# Side-chain replacements in a nanobody against a bacterial Roadblock/LAMTOR2 domain protein

The site on this bacterial Roadblock/LAMTOR2 domain-containing protein posed a problem of mixed chemistry: nonpolar strand residues lay beside exposed backbone, polar helix faces and a glycine-rich loop. A binder had to cover the nonpolar surface while accommodating the polar groups around it. All structures and binding effects described here were computational predictions, not measurements.

Target sequence: MTDTPIIMREQQYEQINAVLQKLRADSQARVVFLVDKNGQPIAIQGEIGGLDTTGLASLAAGNVAATGGMARLIGEKEFPTLSHEGERESIYISVLGRTLLVVVFDERSSLGLVKLRVRQASQELAVIFDEIARTSGERRAEDLSAFAEITDEDIDSLFR

Starting nanobody (VHH) sequence: QVQLQESGGGLVQAGDSLRLSCAASGRTFSIGAMGWFRQAPGKEREFVAASGINTLYADSVKGRFTISRNNAKNTVYLQMNSLKPEDTAVYYCVASSWYGADLLRFASGAEYWGQGTQVTVSS

The two are predicted to dock like this:
Amino acid sequence: MTDTPIIMREQQYEQINAVLQKLRADSQARVVFLVDKNGQPIAIQGEIGGLDTTGLASLAAGNVAATGGMARLIGEKEFPTLSHEGERESIYISVLGRTLLVVVFDERSSLGLVKLRVRQASQELAVIFDEIARTSGERRAEDLSAFAEITDEDIDSLFR
Amino acid sequence: QVQLQESGGGLVQAGDSLRLSCAASGRTFSIGAMGWFRQAPGKEREFVAASGINTLYADSVKGRFTISRNNAKNTVYLQMNSLKPEDTAVYYCVASSWYGADLLRFASGAEYWGQGTQVTVSS
């Protein structure tokens, strides 16, 4: 596994949020969120009231990890998507490199619409993730510490 | 599993500056964003500032307070300048697993809470 830290700048975070906000609106989803494969949540948009968002993000990552074993047993590297249909709400999960894009939706939408909009959002996110990977490599070449990400320079400037 | 310990509170006069610190310990690798809430006597907890990938401030403190982090020390700071008696409160350090600070605008989005440090600003 790569030990290279990924440094996400605030502008890239806002670009991701804009994609998620558009995805939620276009798919008519209840909530959309992005989480890494280790379960660390990244960004979320939508109707979060009454929802254990951190628990859901962790379980989504665990779900993908658990079903990865099933994929390998039938000769697949991984399942690129997972769908869980509930009585009232459904969950669609799409694997995007090191992250998962998760959509929770109900009868206001459909699996077909969600799949379409997730494909479009994934293309936009891939561009942003490529930029993040490129700029993290450039920053790493100039930085000698994995801890030079978001606060050291800010701390010095605030207290000097 | 994550413990937050505030320090730096005290009694100051209006116009003074004060710096709060909060150190996280335990399973700190699960922390994405950190921030501050405050609670004045007889009032509900209110959001002050949060720092994750993005940085957010309550309107009442913009321009006077600055939040910052030292990830190597798992520590968040709140520099409070131009203090007013209205800033008198118990200040709580908060943390969330989410990389963005957005959920820390709400008390329900704060997964971890410190015990608080008293800041009193006399006129």

Residues were numbered sequentially along each chain, not by an antibody scheme. All replacements were in the binder, at positions 53 and 54 in CDR2 or 97 to 111 in CDR3. Each mutant was made from, and compared with, the parent sequence, meaning the best design up to that point.

## 1. W98F

Binder W98 lay against target F33, the P41 to I44 stretch, T53 and A57, and hydrogen-bonded to T54. With W98F, the binder was predicted to bind worse, and the parent sequence was kept. The mutant could not be placed reliably on the target. Phenylalanine is smaller than tryptophan and lacks its ring NH, so it probably filled this site less well.

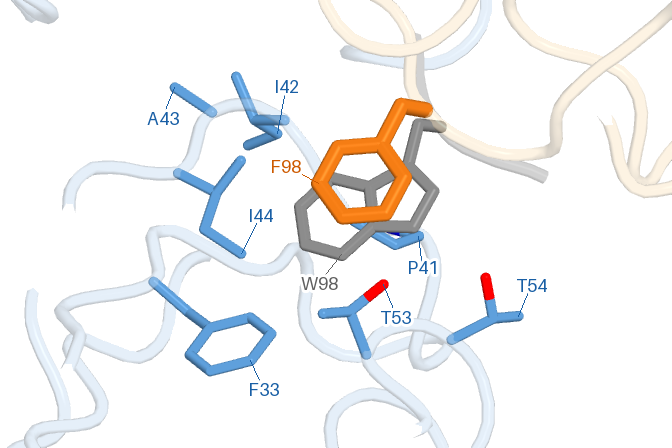
W98F, with the old side chain in gray, the new one in orange, and target residues including F33, I44 and T54 in blue. Each close-up shows one of several predicted models, with close polar atoms joined by dashes; the discussion ignores those that don't recur across predictions.

## 2. Y99F + L103V

Binder Y99 touched target Q40 and I42 and formed a backbone hydrogen bond with P41, while L103 touched I44. With both replacements in place, the binder was predicted to outbind the parent sequence, and both were carried forward.

The binder shifted on the target. F99 kept the Q40 and I42 contacts without the backbone bond, V103 only grazed I44 and I48, and binder W98 gained a hydrogen bond to T53. The smaller side chains may have let the loop settle better, but neither could be credited alone.

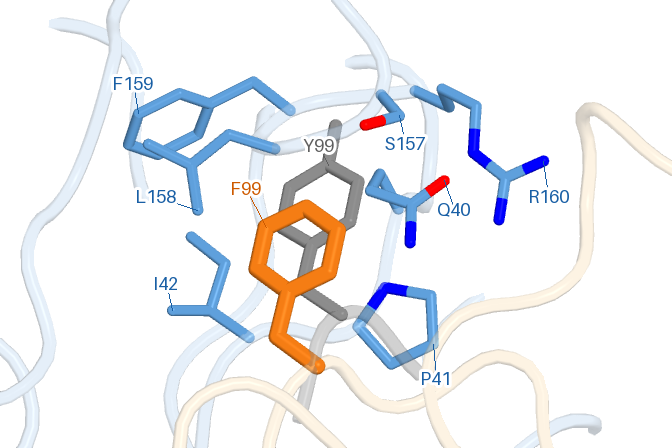
Y99F near target Q40, P41, I42 and S157 to R160.

## 3. W98Y + D102W

Binder W98 covered the patch around target F33 and hydrogen-bonded to T53 and T54, while D102 hydrogen-bonded to Y13 and N17. The pair was expected to lower affinity sharply and was discarded. No dependable binding geometry emerged. Tyrosine may have fitted the tryptophan site poorly, and a bulky indole at 102 could not reproduce the carboxylate's bonds, but the two effects were not separable.

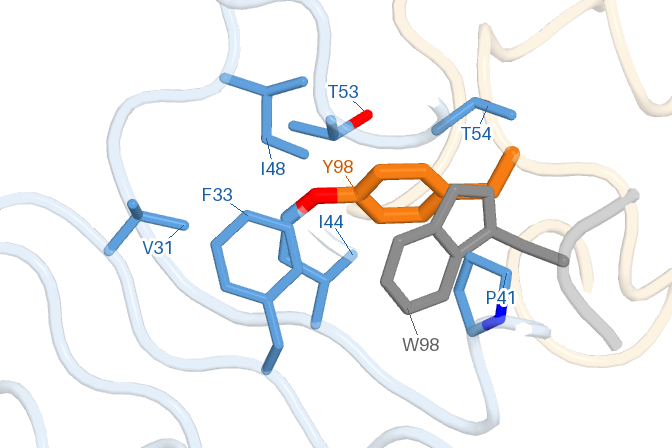
W98Y with target residues including F33, P41, I44, T53 and T54.

## 4. W98Q

This replacement again removed the binder indole that spanned target F33, P41 to I44 and the T53 helix. The binder bearing W98Q was predicted to fall far short of the parent sequence, which was retained. Its position on the target was uncertain. Glutamine can donate hydrogen bonds, so that ability was apparently insufficient without a broad nonpolar face.

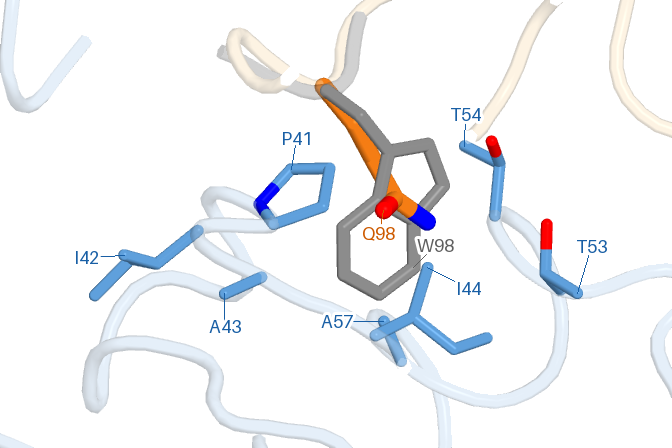
W98Q laid onto the parent's pose, beside target P41 to I44, T53, T54 and A57.

## 5. N54Y + E111T

Binder N54 rested against target E10 and Y13, and binder E111 touched and hydrogen-bonded to target T54. The predicted effect on binding was strongly unfavorable, and neither replacement was kept. The complex could not be modeled with confidence. Tyrosine may have crowded the helix, or the shorter threonine may have failed to reach T54.

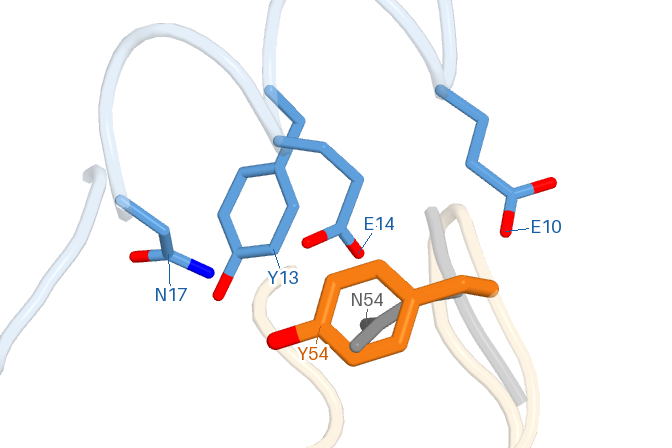
N54Y laid onto the parent's pose, beside target E10, Y13, E14 and N17.

## 6. W98I

Binder W98 combined nonpolar contact around target F33 and I44 with hydrogen bonds to T53 and T54. When W98I was modeled, the complex was greatly destabilized, and the parent sequence stood. No reliable arrangement was found. Hydrophobicity alone seemed inadequate, since branched isoleucine has neither the flat area nor the donor of an indole.

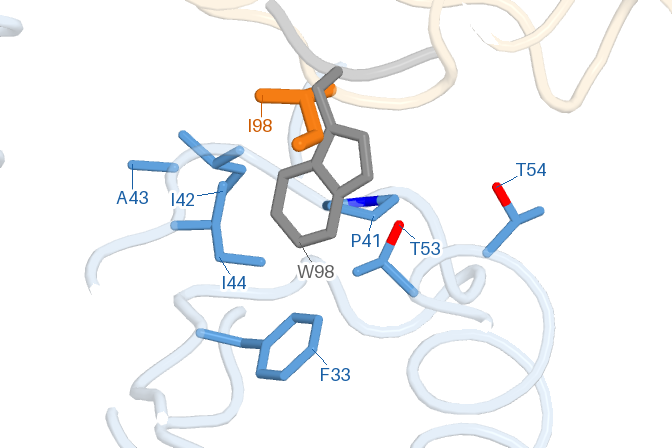
W98I with target F33, P41 to I44, T53 and T54.

## 7. F99L

Binder F99 lay against target Q40 and I42. With F99L, the binder ended up binding better in the prediction and became the parent sequence.

L99 kept both contacts and restored the backbone hydrogen bond with P41. Binder G100 gained a backbone bond with target I42, and V103 sat more firmly on I44. The smaller leucine probably let CDR3 approach the target's backbone while still covering I42.

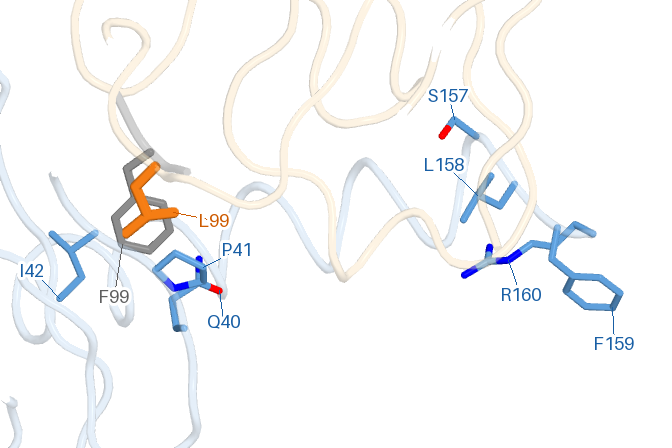
F99L near target Q40, P41, I42 and S157 to R160.

## 8. S97R + F106I

Binder S97 touched target P41 and hydrogen-bonded to Q40 through its backbone, while F106 touched I48. With both replacements in place, the binder appeared in the model to underperform the parent sequence, which was kept.

R97 preserved serine's contacts and reached target T54, I106 still met I48, and binder D102 gained contact with Y13. However, binder I53 lost target E10, and S108 lost its bond to the I48 backbone. These peripheral losses may have outweighed the gains.

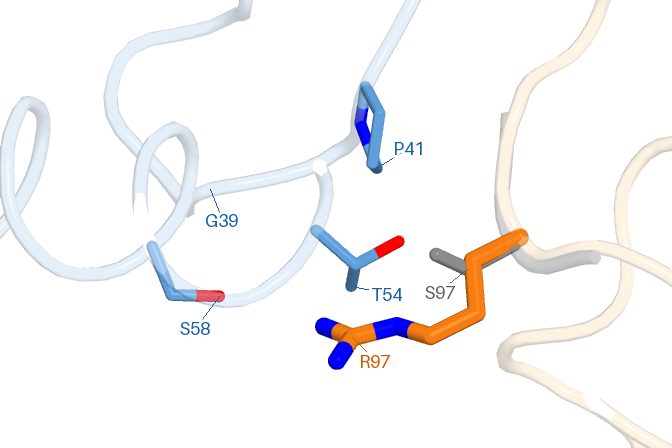
S97R with target G39, P41, T54 and S58.

## 9. I53V + V103S

Binder I53 touched target M8, E10 and Y13, and V103 touched I44. The pair was expected to lower affinity and was dropped.

V53 reached only Y13, S103 made marginal contact with I44 and I48, and binder L99 lost Q40. Binder D102 gained a hydrogen bond to Q45. Both replacements removed nonpolar surface, which plausibly cost more than the new bond returned.

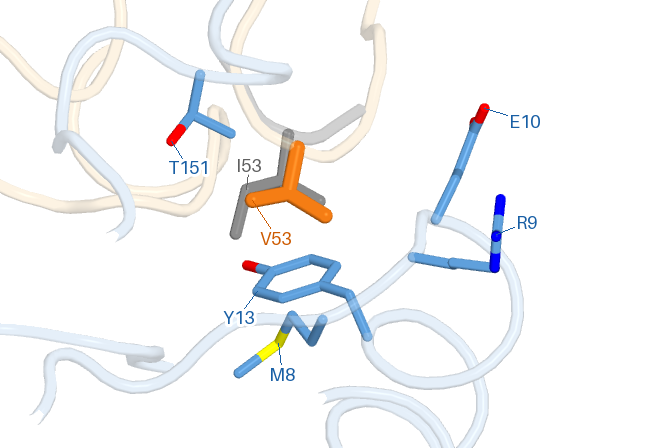
I53V with target M8, R9, E10, Y13 and T151.

## 10. I53N + W98F

Binder I53 covered target M8, E10 and Y13, while W98 occupied the patch around F33. The binder bearing both replacements was predicted to perform far below the parent sequence and was not retained. Its placement was unreliable. W98F had already been unfavorable alone in an earlier parent, and polar asparagine at 53 may have added to the loss.

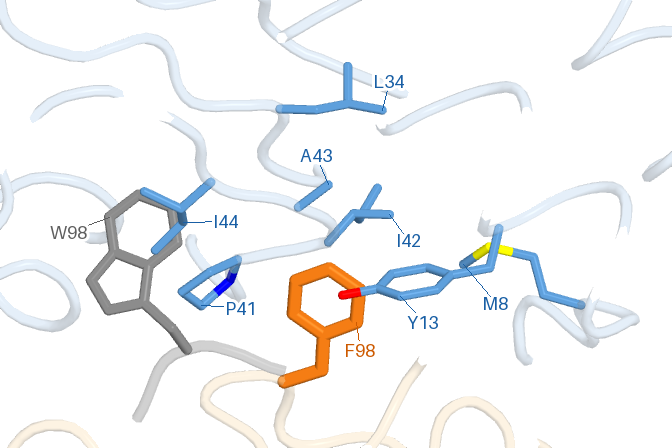
W98F with target M8, Y13, L34 and P41 to I44.

## 11. L99R

Binder L99 touched target Q40 and I42 and shared a backbone hydrogen bond with P41. The computed verdict on L99R was strongly unfavorable, so leucine stayed.

R99 kept the Q40 contact and the P41 bond and added a hydrogen bond to the backbone of target I6, but it lost I42. A distant polar bond was probably a poor exchange for nonpolar cover of I42, particularly with a charged group to desolvate.

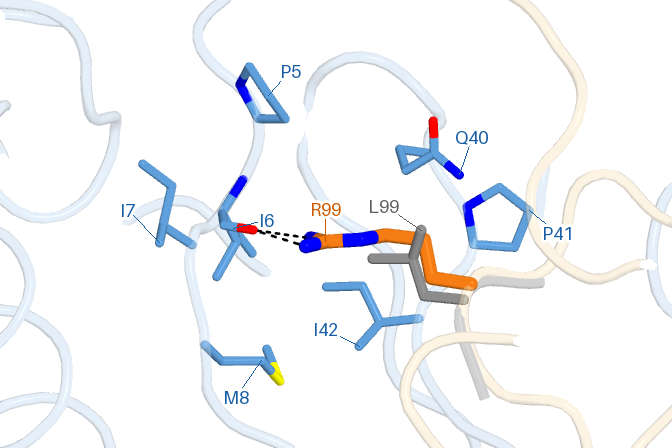
L99R with target P5 to M8 and Q40 to I42.

## 12. L99Y + S108D

Binder L99 contacted target Q40 to I42, and S108 hydrogen-bonded to the backbone of I48 and G50. When the pair was modeled, the complex was greatly destabilized, and the parent sequence was unchanged.

Y99 kept leucine's contacts and added a hydrogen bond to Q40. D108 touched G49 and kept the G50 bond but not the I48 bond. These contacts did not explain so large a decline, although the earlier preference for leucine over phenylalanine suggested that a ring at 99 contributed.

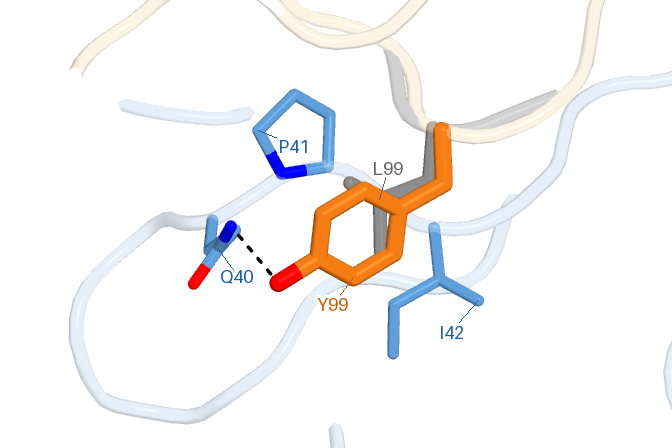
L99Y with target Q40, P41 and I42.

## 13. N54I + S97V

Binder N54 touched target E10 and Y13 and hydrogen-bonded to E14, while S97 contacted Q40 and P41. With these replacements, the binder was predicted to bind worse, and neither was adopted.

I54 kept the E10 and Y13 contacts but could not bond to E14, and V97 reproduced serine's contacts. Binder W98 gained packing against target T54 but lost its T53 bond, while V103 lost I44 and S108 lost its I48 bond. A nonpolar side chain beside two glutamates was one plausible cause.

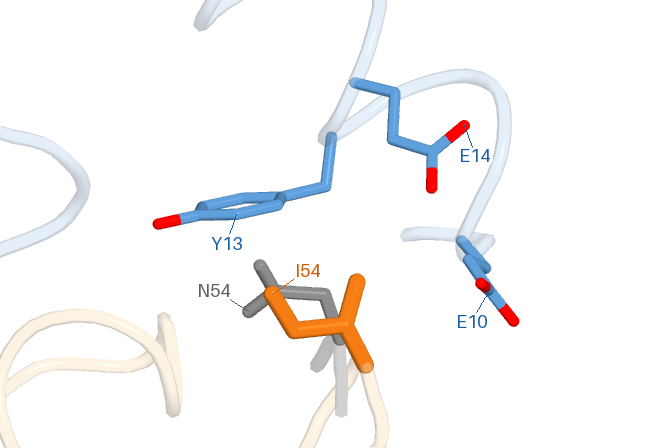
N54I with target E10, Y13 and E14.

## 14. L99P

Binder L99 lay against target Q40 and I42, its backbone bonded to P41. With L99P in place, the binder was predicted to underperform the parent sequence, which was kept.

The binder moved, and P99 touched P41 and I42 without the backbone bond. Binder S97 lost Q40 and P41, and W98 lost its T54 bond. Proline lacks an amide hydrogen and restricts the backbone, which probably disturbed the neighboring residues.

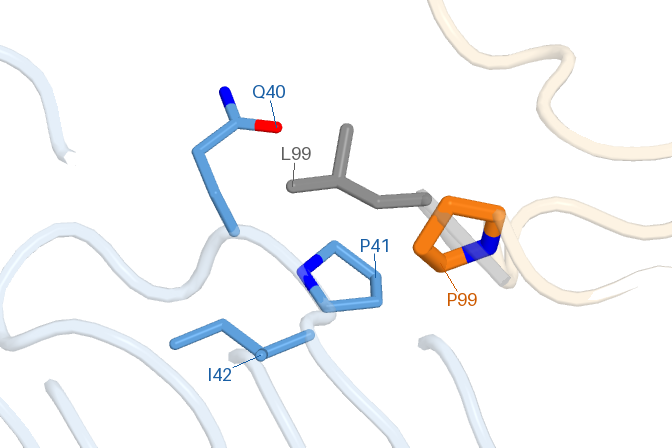
L99P with target Q40, P41 and I42.

## 15. N54R + W98I

Binder N54 contacted target E10, Y13 and E14, while W98 bridged the strands and the T53 helix. The pair was expected to lower affinity severely and was discarded. No trustworthy complex resulted. Arginine might suit the nearby glutamates, but W98I alone had caused a similarly large decline, so little could be inferred about position 54.

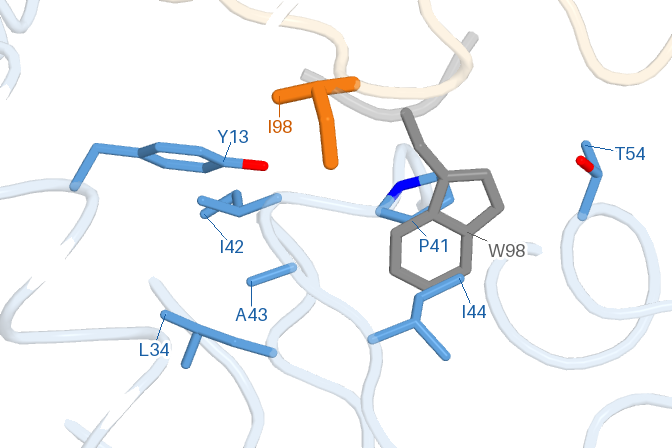
W98I with target Y13, L34, P41 to I44 and T54.

## 16. F106M + S108D

Binder F106 touched target I48, and S108 hydrogen-bonded to the backbone of I48 and G50. The binder bearing both replacements was predicted to outperform the parent sequence, and both were carried forward.

M106 reached Q45 as well as I48, while D108 touched G49 and bonded to the G50 backbone. Binder L99 gained a backbone bond with I42, although I53 lost E10 and S97 lost Q40 and P41. Flexible methionine may have followed the surface better, and aspartate can accept a bond from a backbone amide. Neither was tested alone, but this result made tyrosine the likelier liability in mutant 12.

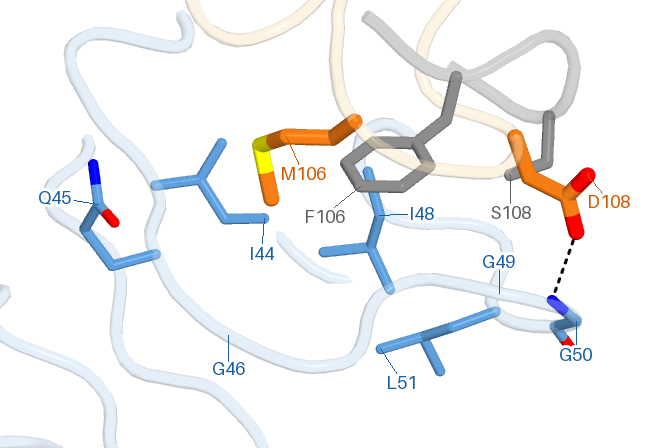
F106M and S108D with target I44 to G46 and I48 to L51.

## Final design and preferences of the target

Mutant 16 was the best overall and differed from the start by Y99L + L103V + F106M + S108D. It was predicted to bind far better than the starting nanobody, through a confidently modeled interface.

Final sequence: QVQLQESGGGLVQAGDSLRLSCAASGRTFSIGAMGWFRQAPGKEREFVAASGINTLYADSVKGRFTISRNNAKNTVYLQMNSLKPEDTAVYYCVASSWLGADVLRMADGAEYWGQGTQVTVSS

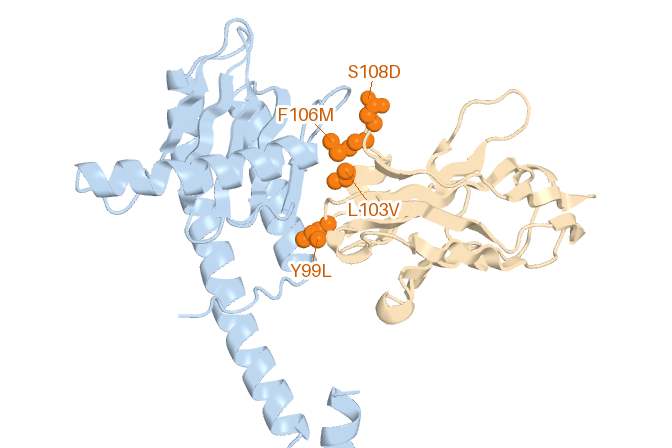
The final complex, with the target in pale blue, the binder in pale orange and side chains that differ from the start as orange spheres.

The predictions favored, above all, tryptophan at binder position 98, covering target F33, P41 to I44, T53, T54 and A57 and hydrogen-bonding to a threonine. No substitute tried there gave a reliable complex. At 99 they favored leucine, which covered I42 and allowed backbone pairing with the target, over aromatic rings, arginine or proline.

The surrounding preferences were less certain because they came from paired replacements. The favored binder had nonpolar side chains at 53, 103 and 106, against target M8 and Y13, I44, and I48 respectively. It had small polar or acidic ones at 54, 102 and 108, bonding to target E14, Y13 and N17, and the G50 backbone, and it retained S97 and E111. Overall, the predictions argued against replacing the tryptophan, adding bulk at these polar positions, or trading nonpolar contact for an extra side-chain hydrogen bond.